An arginine on a surface loop, next to a helical patch of aromatic and small nonpolar side chains, marks this site on a CMP/dCMP-type deaminase domain-containing protein from Frankiaceae. The design set against it is a 92-residue minibinder. All structures and outcomes here are computer predictions, with binding judged by how a model scores the interface rather than by experiment.

Target: MEFPWSLVMSLAWEAYRAGSLPIGAVVLDGSGLPVGQGRSTRHEDIAVPGQLSNTRIAHAEVNALARLPCRGSFQDHVLYTNVEPCCLCMGAALQTGVGALHYAWRDHYGGAATSMVVRNPQISRRGFTVVGPADDVVEAVTGLLITCHYFYRRPGRGAASVAWREERPDLVTLAAQPAVASAISRAVARDTSIDTLIDELHVAVHSHPDPPPWVGS

Starting design: MSEKRKKEKRELMEVYVVFIMNDIYEEVEDENGNIVYVRKEDYKDKTEEEIIEEHVEAFFNNPDDDDYDEDDEELMEEFRELLRALLKKYPN

Modelled complex:
């Protein structure tokens, strides 16, 4: 993974290990320098100035964009995030005046990146650019980590979990494989890097263990 | 709760049971090369009933659900019975 996706995914992995949704975000300026970064902190109580935590609006994109000062022009700035922003985060991006969004994984349930740009004249007149889905590795790892978050870390029977099972049964099946589950569990327990996790997931995905006896019960 | 909603929740319960069992057990190879399933360290000191009630509570009372429903006693008992049957089958 190349910069800035490597930083985005390191932040997403931090969020996953901390029990928050595995979402990271980075803002680059016109020279490509990272000038803001954040991750999901929804399920954490962190005392970091200028960052939200322990609230349903503590989204990665909001925390990254919150690093931008009120004064200035940000039209040449770009938001990178691994999951398609929801309505909240699209509003935050537009409010700061960043000129572009790159996202990797399309969120069929909550994503709003394309729909808000198309339907709002104030937004469409600004020339806000949306690029996504992007980067096949980031998309694949993001999809798997979010699935594992919903089915291992924060299990529930809400509309998001139902939509995921219906839209991405392939990811649910993949996340249920013992080799994949073990690789993620070990990586959490050992506090490994995202690069090490990706290497271990590659091995796990290409293994062919028999399913455990409770699969299909 | 409508019959359609109950059916959706039952189907989701069956999916989550797989993930719960993956979380509780690890695959190990015994001295003869056979695959056996043993409880992970976090679960070795817990009783069957403690494990069941933890997962029932997590599944039915998750405050992060966008579409939080009131408890359904019938579905909760169905979930307990699914977990109990599987845990009795793999007692280690």
């Amino acid at each position: 993974m190349e910069f800035p996706w490597s930083l985005v995914m390191s932040l997403a992995w931090e969020a996953y290990r901390a029990g928050s949704l595995p979402i990271g975000a980075v803002v680059l300026d016109g020279s490509g320098l990272p000038v803001g970064q954040g991750r999901s902190t929804r399920h954490e109580d962190i005392a970091v100035p200028g960052q939200l935590s322990n609230t349903r609006i503590a989204h990665a994109e909001v925390n990254a964009l919150a690093r931008l000062p009120c004064r200035g022009s940000f039209q040449d700035h770009v938001l990178y995030t691994n999951v398609e922003p929801c309505c909240l985060c699209m509003g935050a991006a537009l409010q700061t005046g960043v000129g572009a969004l790159h996202y990797a994984w399309r969120d069929h349930y909550g994503g709003a990146a394309t729909s808000m740009v198309v339907r709002n004249p104030q937004i469409s007149r600004r020339g806000f650019t949306v690029v996504g889905p992007a980067d096949d590795v980031v998309e694949a790892v993001t999809g798997l980590l979010i699935t594992c978050h919903y089915f291992y870390r924060r299990p529930g029977r809400g509309a998001a979990s139902v939509a995921w099972r219906e839209e991405r049964p392939d990811l649910v099946t993949l996340a249920a494989q013992p080799a994949v589950a073990s690789a993620i569990s070990r990586a959490v327990a050992r506090d490994t890097s995202i690069d090490t996790l990706i290497d271990e997931l590659h091995v796990a995905v290409h293994s062919h263990p028999d399913p455990p006896p409770w699969v299909g019960s | 709760m409508s019959e359609k909603r109950k059916k959706e929740k039952r189907e989701l319960m069956e999916v989550y049971v797989v993930f719960i069992m993956n979380d509780i057990y690890e695959e190990v190879e015994d001295e003869n090369g056979n695959i056996v399933y043993v409880r992970k360290e976090d679960y070795k000191d817990k009783t069957e009933e403690e494990i069941i009630e933890e997962h029932v509570e997590a599944f039915f009372n998750n405050p992060d659900d966008d579409d939080y429903d009131e408890d359904d006693e019938e579905l909760m008992e169905e979930f307990r019975e699914l977990l109990r049957a599987l845990l009795k089958k793999y007692p280690n």

At the start, the binder's first helix lays L12, V15, Y16 and F19 around the target's F151. Its second helix and the acidic loop that follows meet the target loop bearing that arginine, R157.

## Variant 1: F to V at position 19

Changing F to V at position 19, in the binder's first helix, is predicted to be strongly deleterious. The phenylalanine rests against target residues F151, Y152, V172, A175 and A176, whereas with valine the binder cannot be placed reliably. Valine is probably too short to fill this nonpolar pocket. The starting design remains the running best.

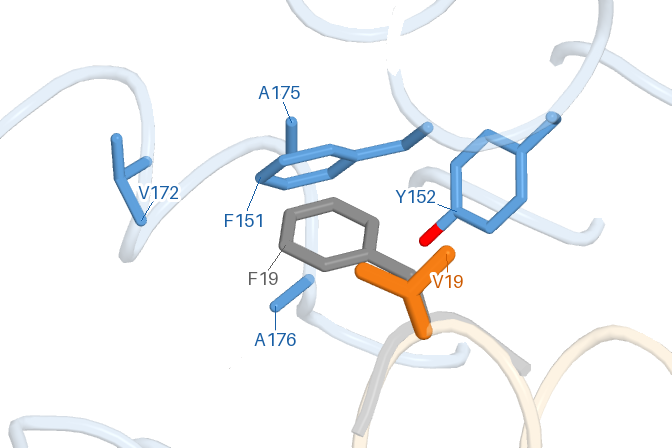
F to V at position 19, with the old side chain gray, the new one orange and target residues F151, Y152, V172, A175 and A176 blue. Each close-up shows one of several predicted models, with close polar atoms joined by dashes; only those that persist from model to model count as bonds in the text.

## Variant 2: D to I at position 66

With D to I at position 66, in the binder's acidic loop, the design ranks better and becomes the running best. The aspartate only grazes the target's Y109, while isoleucine lies against the target's R56, and binder D69 gains a backbone hydrogen bond to target R157. Arginine has a hydrocarbon stem, which may suit a nonpolar neighbor.

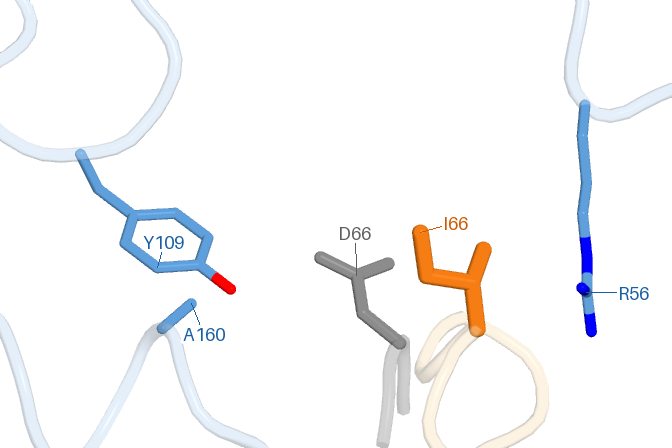
D to I at position 66, with target residues R56, Y109 and A160.

## Variant 3: Y to F at position 37

Y to F at position 37, on the binder's second strand, is predicted to be neutral and is not kept. The ring still meets target residues P213 and W214, though it loses P212. The tyrosine hydroxyl seems to add little.

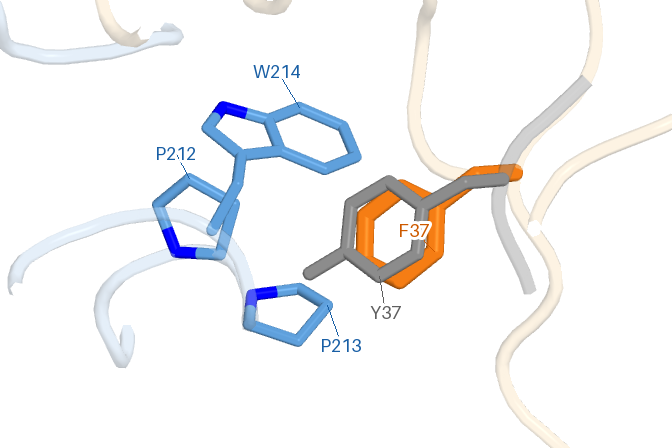
Y to F at position 37, beside the target's P212, P213 and W214.

## Variant 4: N to V at position 62

The ranking hardly moves with N to V at position 62, so this binder loop keeps its asparagine. Asparagine hydrogen-bonds to the backbone of target P155 and touches G156; valine leans on target R157 instead. The new packing may offset the lost bond.

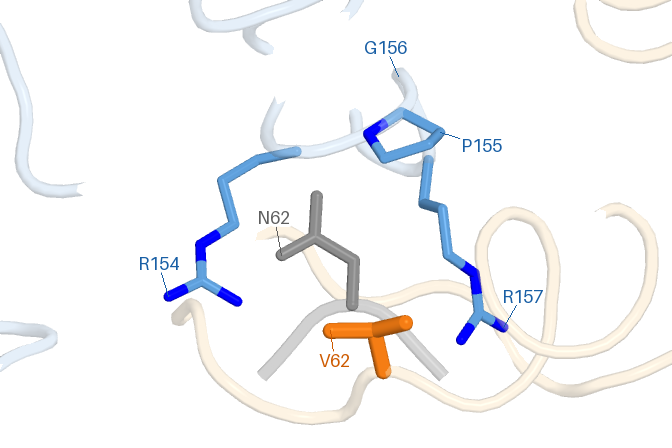
N to V at position 62, alongside target residues R154 through R157.

## Variant 5: F to M at position 59

F to M at position 59, in the binder's second helix, is computed to be neither favorable nor unfavorable and is set aside. Methionine preserves the contact with target G156 and adds R157, while binder N22, Y25 and Y37 lose contacts with target W214. A flexible nonpolar chain can apparently stand in for this ring.

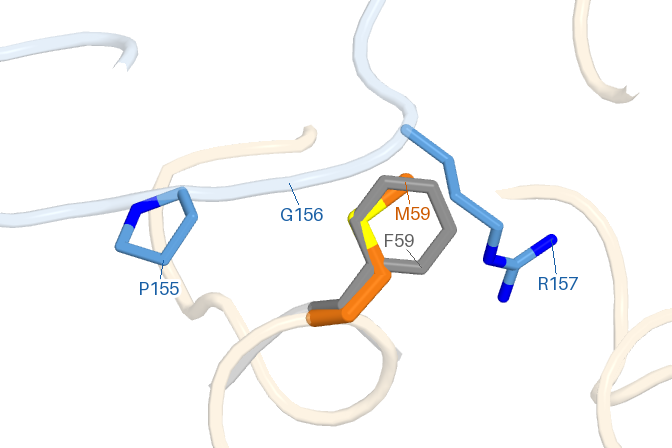
F to M at position 59, with the target's P155, G156 and R157.

## Variant 6: F to I at position 19

The variant with F to I at position 19 ranks far worse, and phenylalanine stays. Where the ring sits among the target's F151, Y152 and nearby helical residues, isoleucine yields no trustworthy binding arrangement. Hydrophobicity alone seems insufficient: a branched chain probably lacks the ring's reach and flat face.

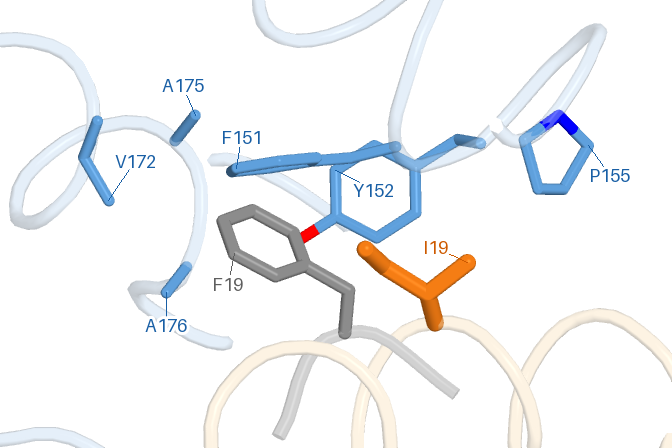
F to I at position 19, with target residues including F151, Y152, V172 and A176.

## Variant 7: Y to Q at position 16

Y to Q at position 16, in the first helix, is predicted to stabilize the complex and joins I66 in the running best. Tyrosine contacts the target's F151, P155 and S161, and hydrogen-bonds to S161 and the backbones of Y150 and G156. Glutamine simply bonds to the backbone of target F151.

The sparser contacts do not explain the gain by themselves. A slimmer residue may let the helix settle, since binder L12 now reaches target F151 and binder N22 reaches target A181.

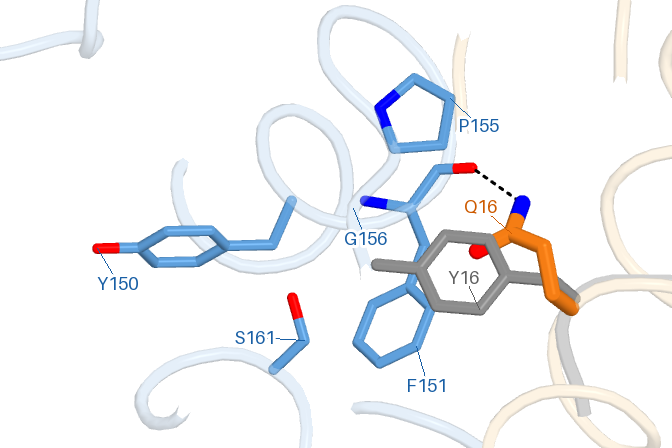
Y to Q at position 16, among the target's Y150, F151, P155, G156 and S161.

## Variant 8: L to Y at position 12

L to Y at position 12, a helical turn away, is inferior by the score and is dropped. Leucine fits against target F151, R157 and S161. Tyrosine gives up R157, adds target V162 and R165, and hydrogen-bonds to S161 and the G156 backbone. Binder E11 meanwhile stops resting on target R165, so the rigid ring may be crowding its surroundings.

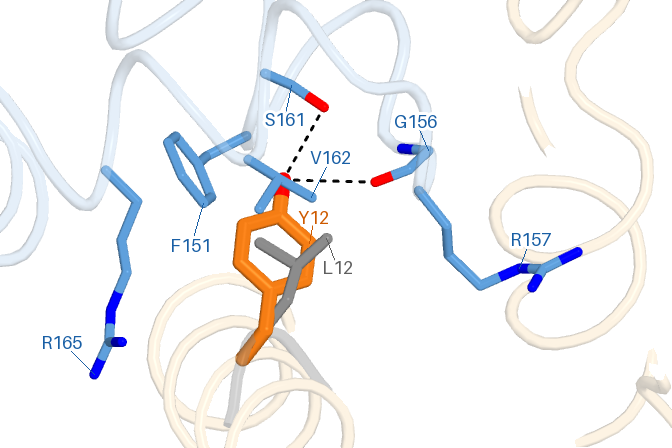
L to Y at position 12, with target residues including F151, R157, S161 and R165.

## Variant 9: E to P at position 70

Changing E to P at position 70, in the acidic loop, leaves the ranking about level and the running best unchanged. Glutamate only brushes target R157, and proline makes no lasting contact. Binder D67 gains a backbone hydrogen bond to R157 as binder F60 loses one, perhaps an even trade.

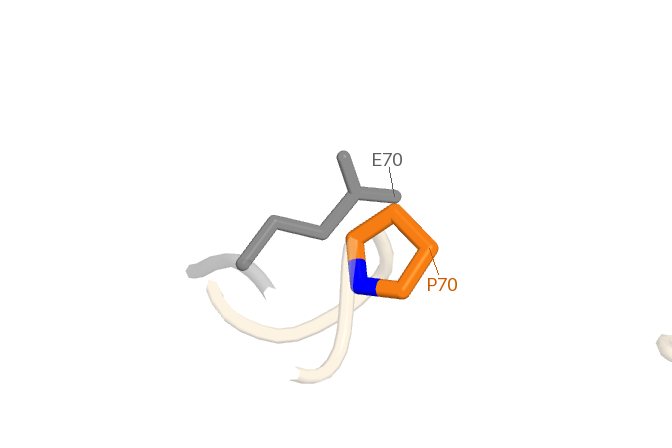
E to P at position 70, with no target residue near enough to show.

## Variant 10: K to I at position 9

K to I at position 9, in the first helix, is predicted to be beneficial and is carried forward with Q16 and I66. Lysine scarcely reaches target R157 and shares its positive charge, whereas isoleucine sits against it. Binder R5 also gains a hydrogen bond to that arginine's backbone, and binder D69 forms a salt bridge with it. Replacing a repelling charge with nonpolar surface plausibly helps the binder accommodate R157.

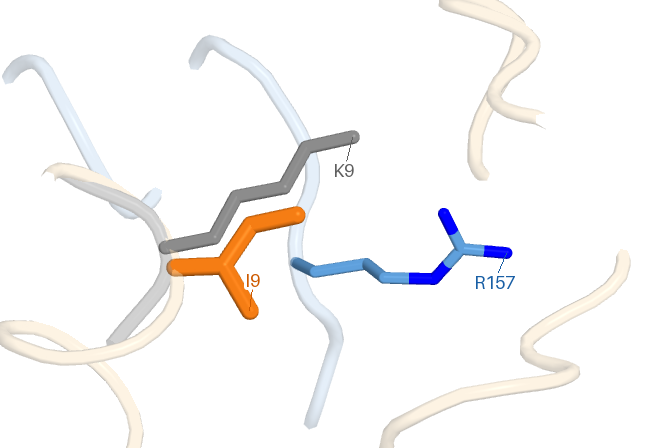
K to I at position 9, next to the target's R157.

## Variant 11: F to G at position 19

F to G at position 19 is predicted to destabilize the complex greatly and is discarded. With no side chain, glycine keeps only a faint touch on target F151 and Y152 and loses V172, A175 and A176. The pocket is presumably left empty, and glycine may also loosen the binder's helix.

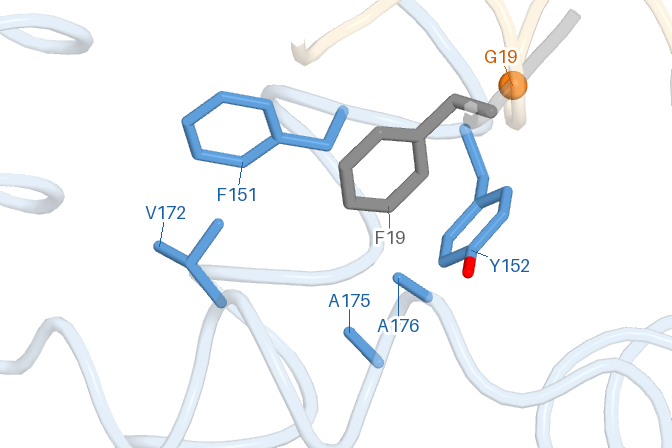
F to G at position 19, facing target residues F151, Y152, V172, A175 and A176.

## Variant 12: E to V at position 8

A neutral result is predicted for E to V at position 8, early in the first helix, and glutamate is retained. Both residues touch target V162. Valine removes a negative charge near target E166, but that repulsion appears to cost little.

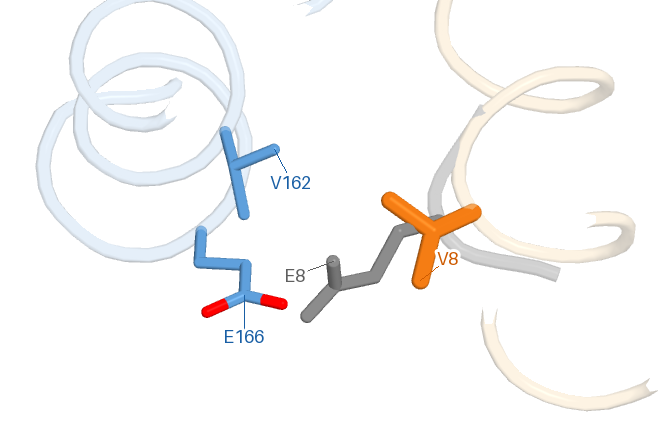
E to V at position 8, with the target's V162 and E166.

## Variant 13: Q to W at position 16

Q to W at position 16 is computed to be unfavorable, so glutamine stays. Tryptophan covers target F151, P155 and G156, exchanging the hydrogen bond to the F151 backbone for one to the G156 backbone. Binder D65 loses its bond to the backbone of target R157. Both tyrosine and tryptophan rank below glutamine here, suggesting that a bulky ring fits awkwardly beside the target loop.

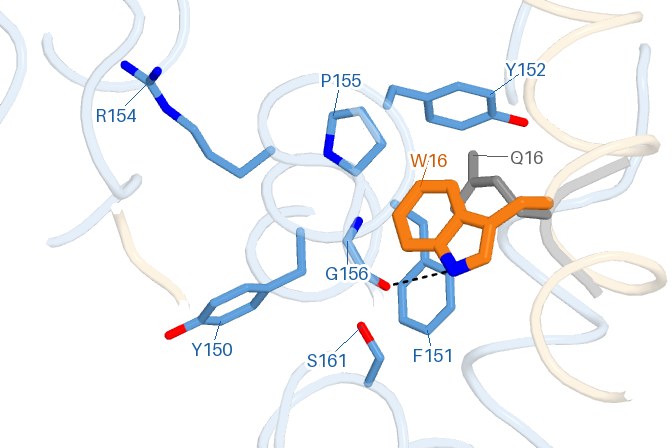
Q to W at position 16, with target residues including F151, P155 and G156.

## Variant 14: D to Y at position 69

D to Y at position 69, in the acidic loop, ranks about even with the running best and is not adopted. The salt bridge to target R157 gives way to glancing contacts with target R56 and R157. That bridge seems dispensable, perhaps because binder D71 pairs with the same arginine.

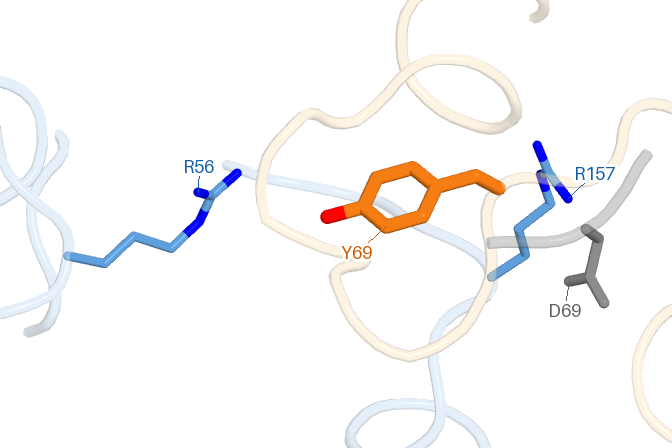
D to Y at position 69, near the target's R56 and R157.

## Variant 15: L to M at position 12

By the score, L to M at position 12 is neither superior nor inferior, and leucine remains. Methionine keeps the contacts with target S161, V162 and R165 and swaps R157 for F151. Binder E11 loses its packing against target R165, as it does with tyrosine here, so that loss alone cannot explain tyrosine's penalty. Side-chain shape is a likelier cause.

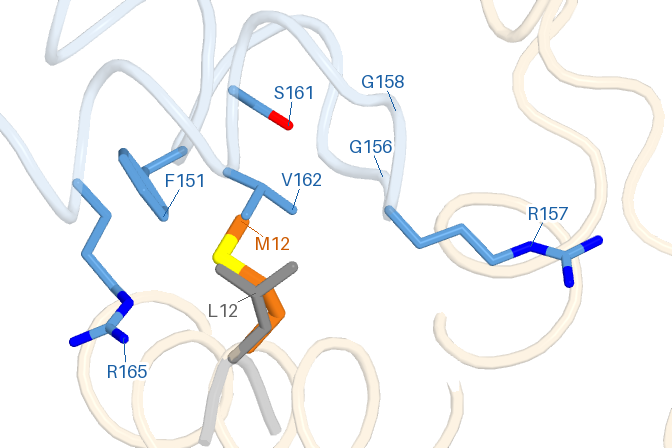
L to M at position 12, among target residues including F151, R157, S161, V162 and R165.

## Variant 16: D to L at position 71

The loop change D to L at position 71 is predicted to be neutral and is left out. Aspartate forms a salt bridge with target R157, which leucine merely skims. As at position 69, one acidic partner can apparently be spared.

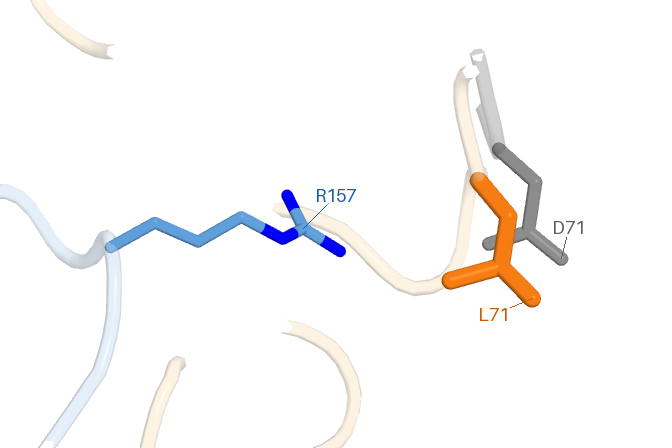
D to L at position 71, with the target's R157.

## Variant 17: E to L at position 8

With E to L at position 8, the design ranks much the same, and the running best holds. Leucine maintains the contact with target V162 and removes the like charge near target E166. Together with the valine result, this suggests a tolerant position.

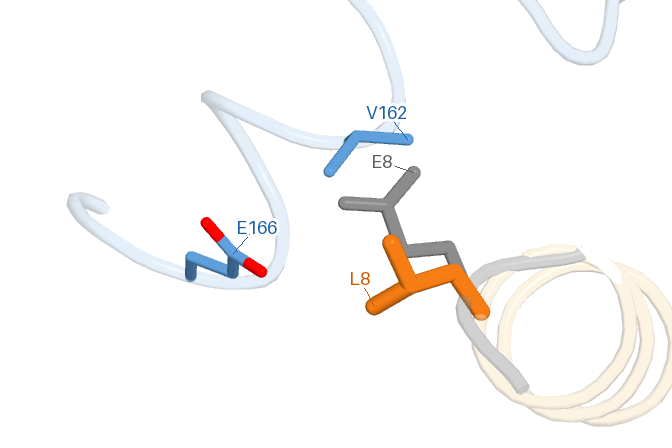
E to L at position 8, beside target residues V162 and E166.

## What the predictions favor

The overall best combines K to I at position 9, Y to Q at position 16 and D to I at position 66. It ranks far better than the start, and its interface is predicted with confidence.

Final design: MSEKRKKEIRELMEVQVVFIMNDIYEEVEDENGNIVYVRKEDYKDKTEEEIIEEHVEAFFNNPDDIDYDEDDEELMEEFRELLRALLKKYPN

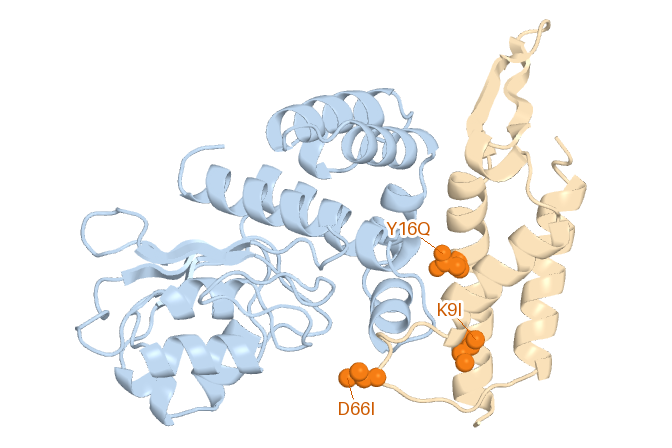
The final complex, with the target pale blue, the binder pale orange and the changed side chains I9, Q16 and I66 as orange spheres.

Above all, the predictions favor phenylalanine at binder position 19, in the target pocket formed by F151, Y152, V172, A175 and A176. Along the same helix they prefer glutamine at 16, leucine or methionine at 12, and nonpolar isoleucine at 9, against target R157. In the binder's loop, they favor isoleucine at 66, beside target R56. Binder positions 8, 37, 59, 62, 69, 70 and 71 tolerate the single changes tried.

They disfavor smaller, nonaromatic residues at 19, bulky rings at 12 and 16, and lysine's positive charge at 9. Extra contacts are a poor guide at this site: the rings at 12 and 16 touch more of the target than the slimmer residues do, yet rank worse.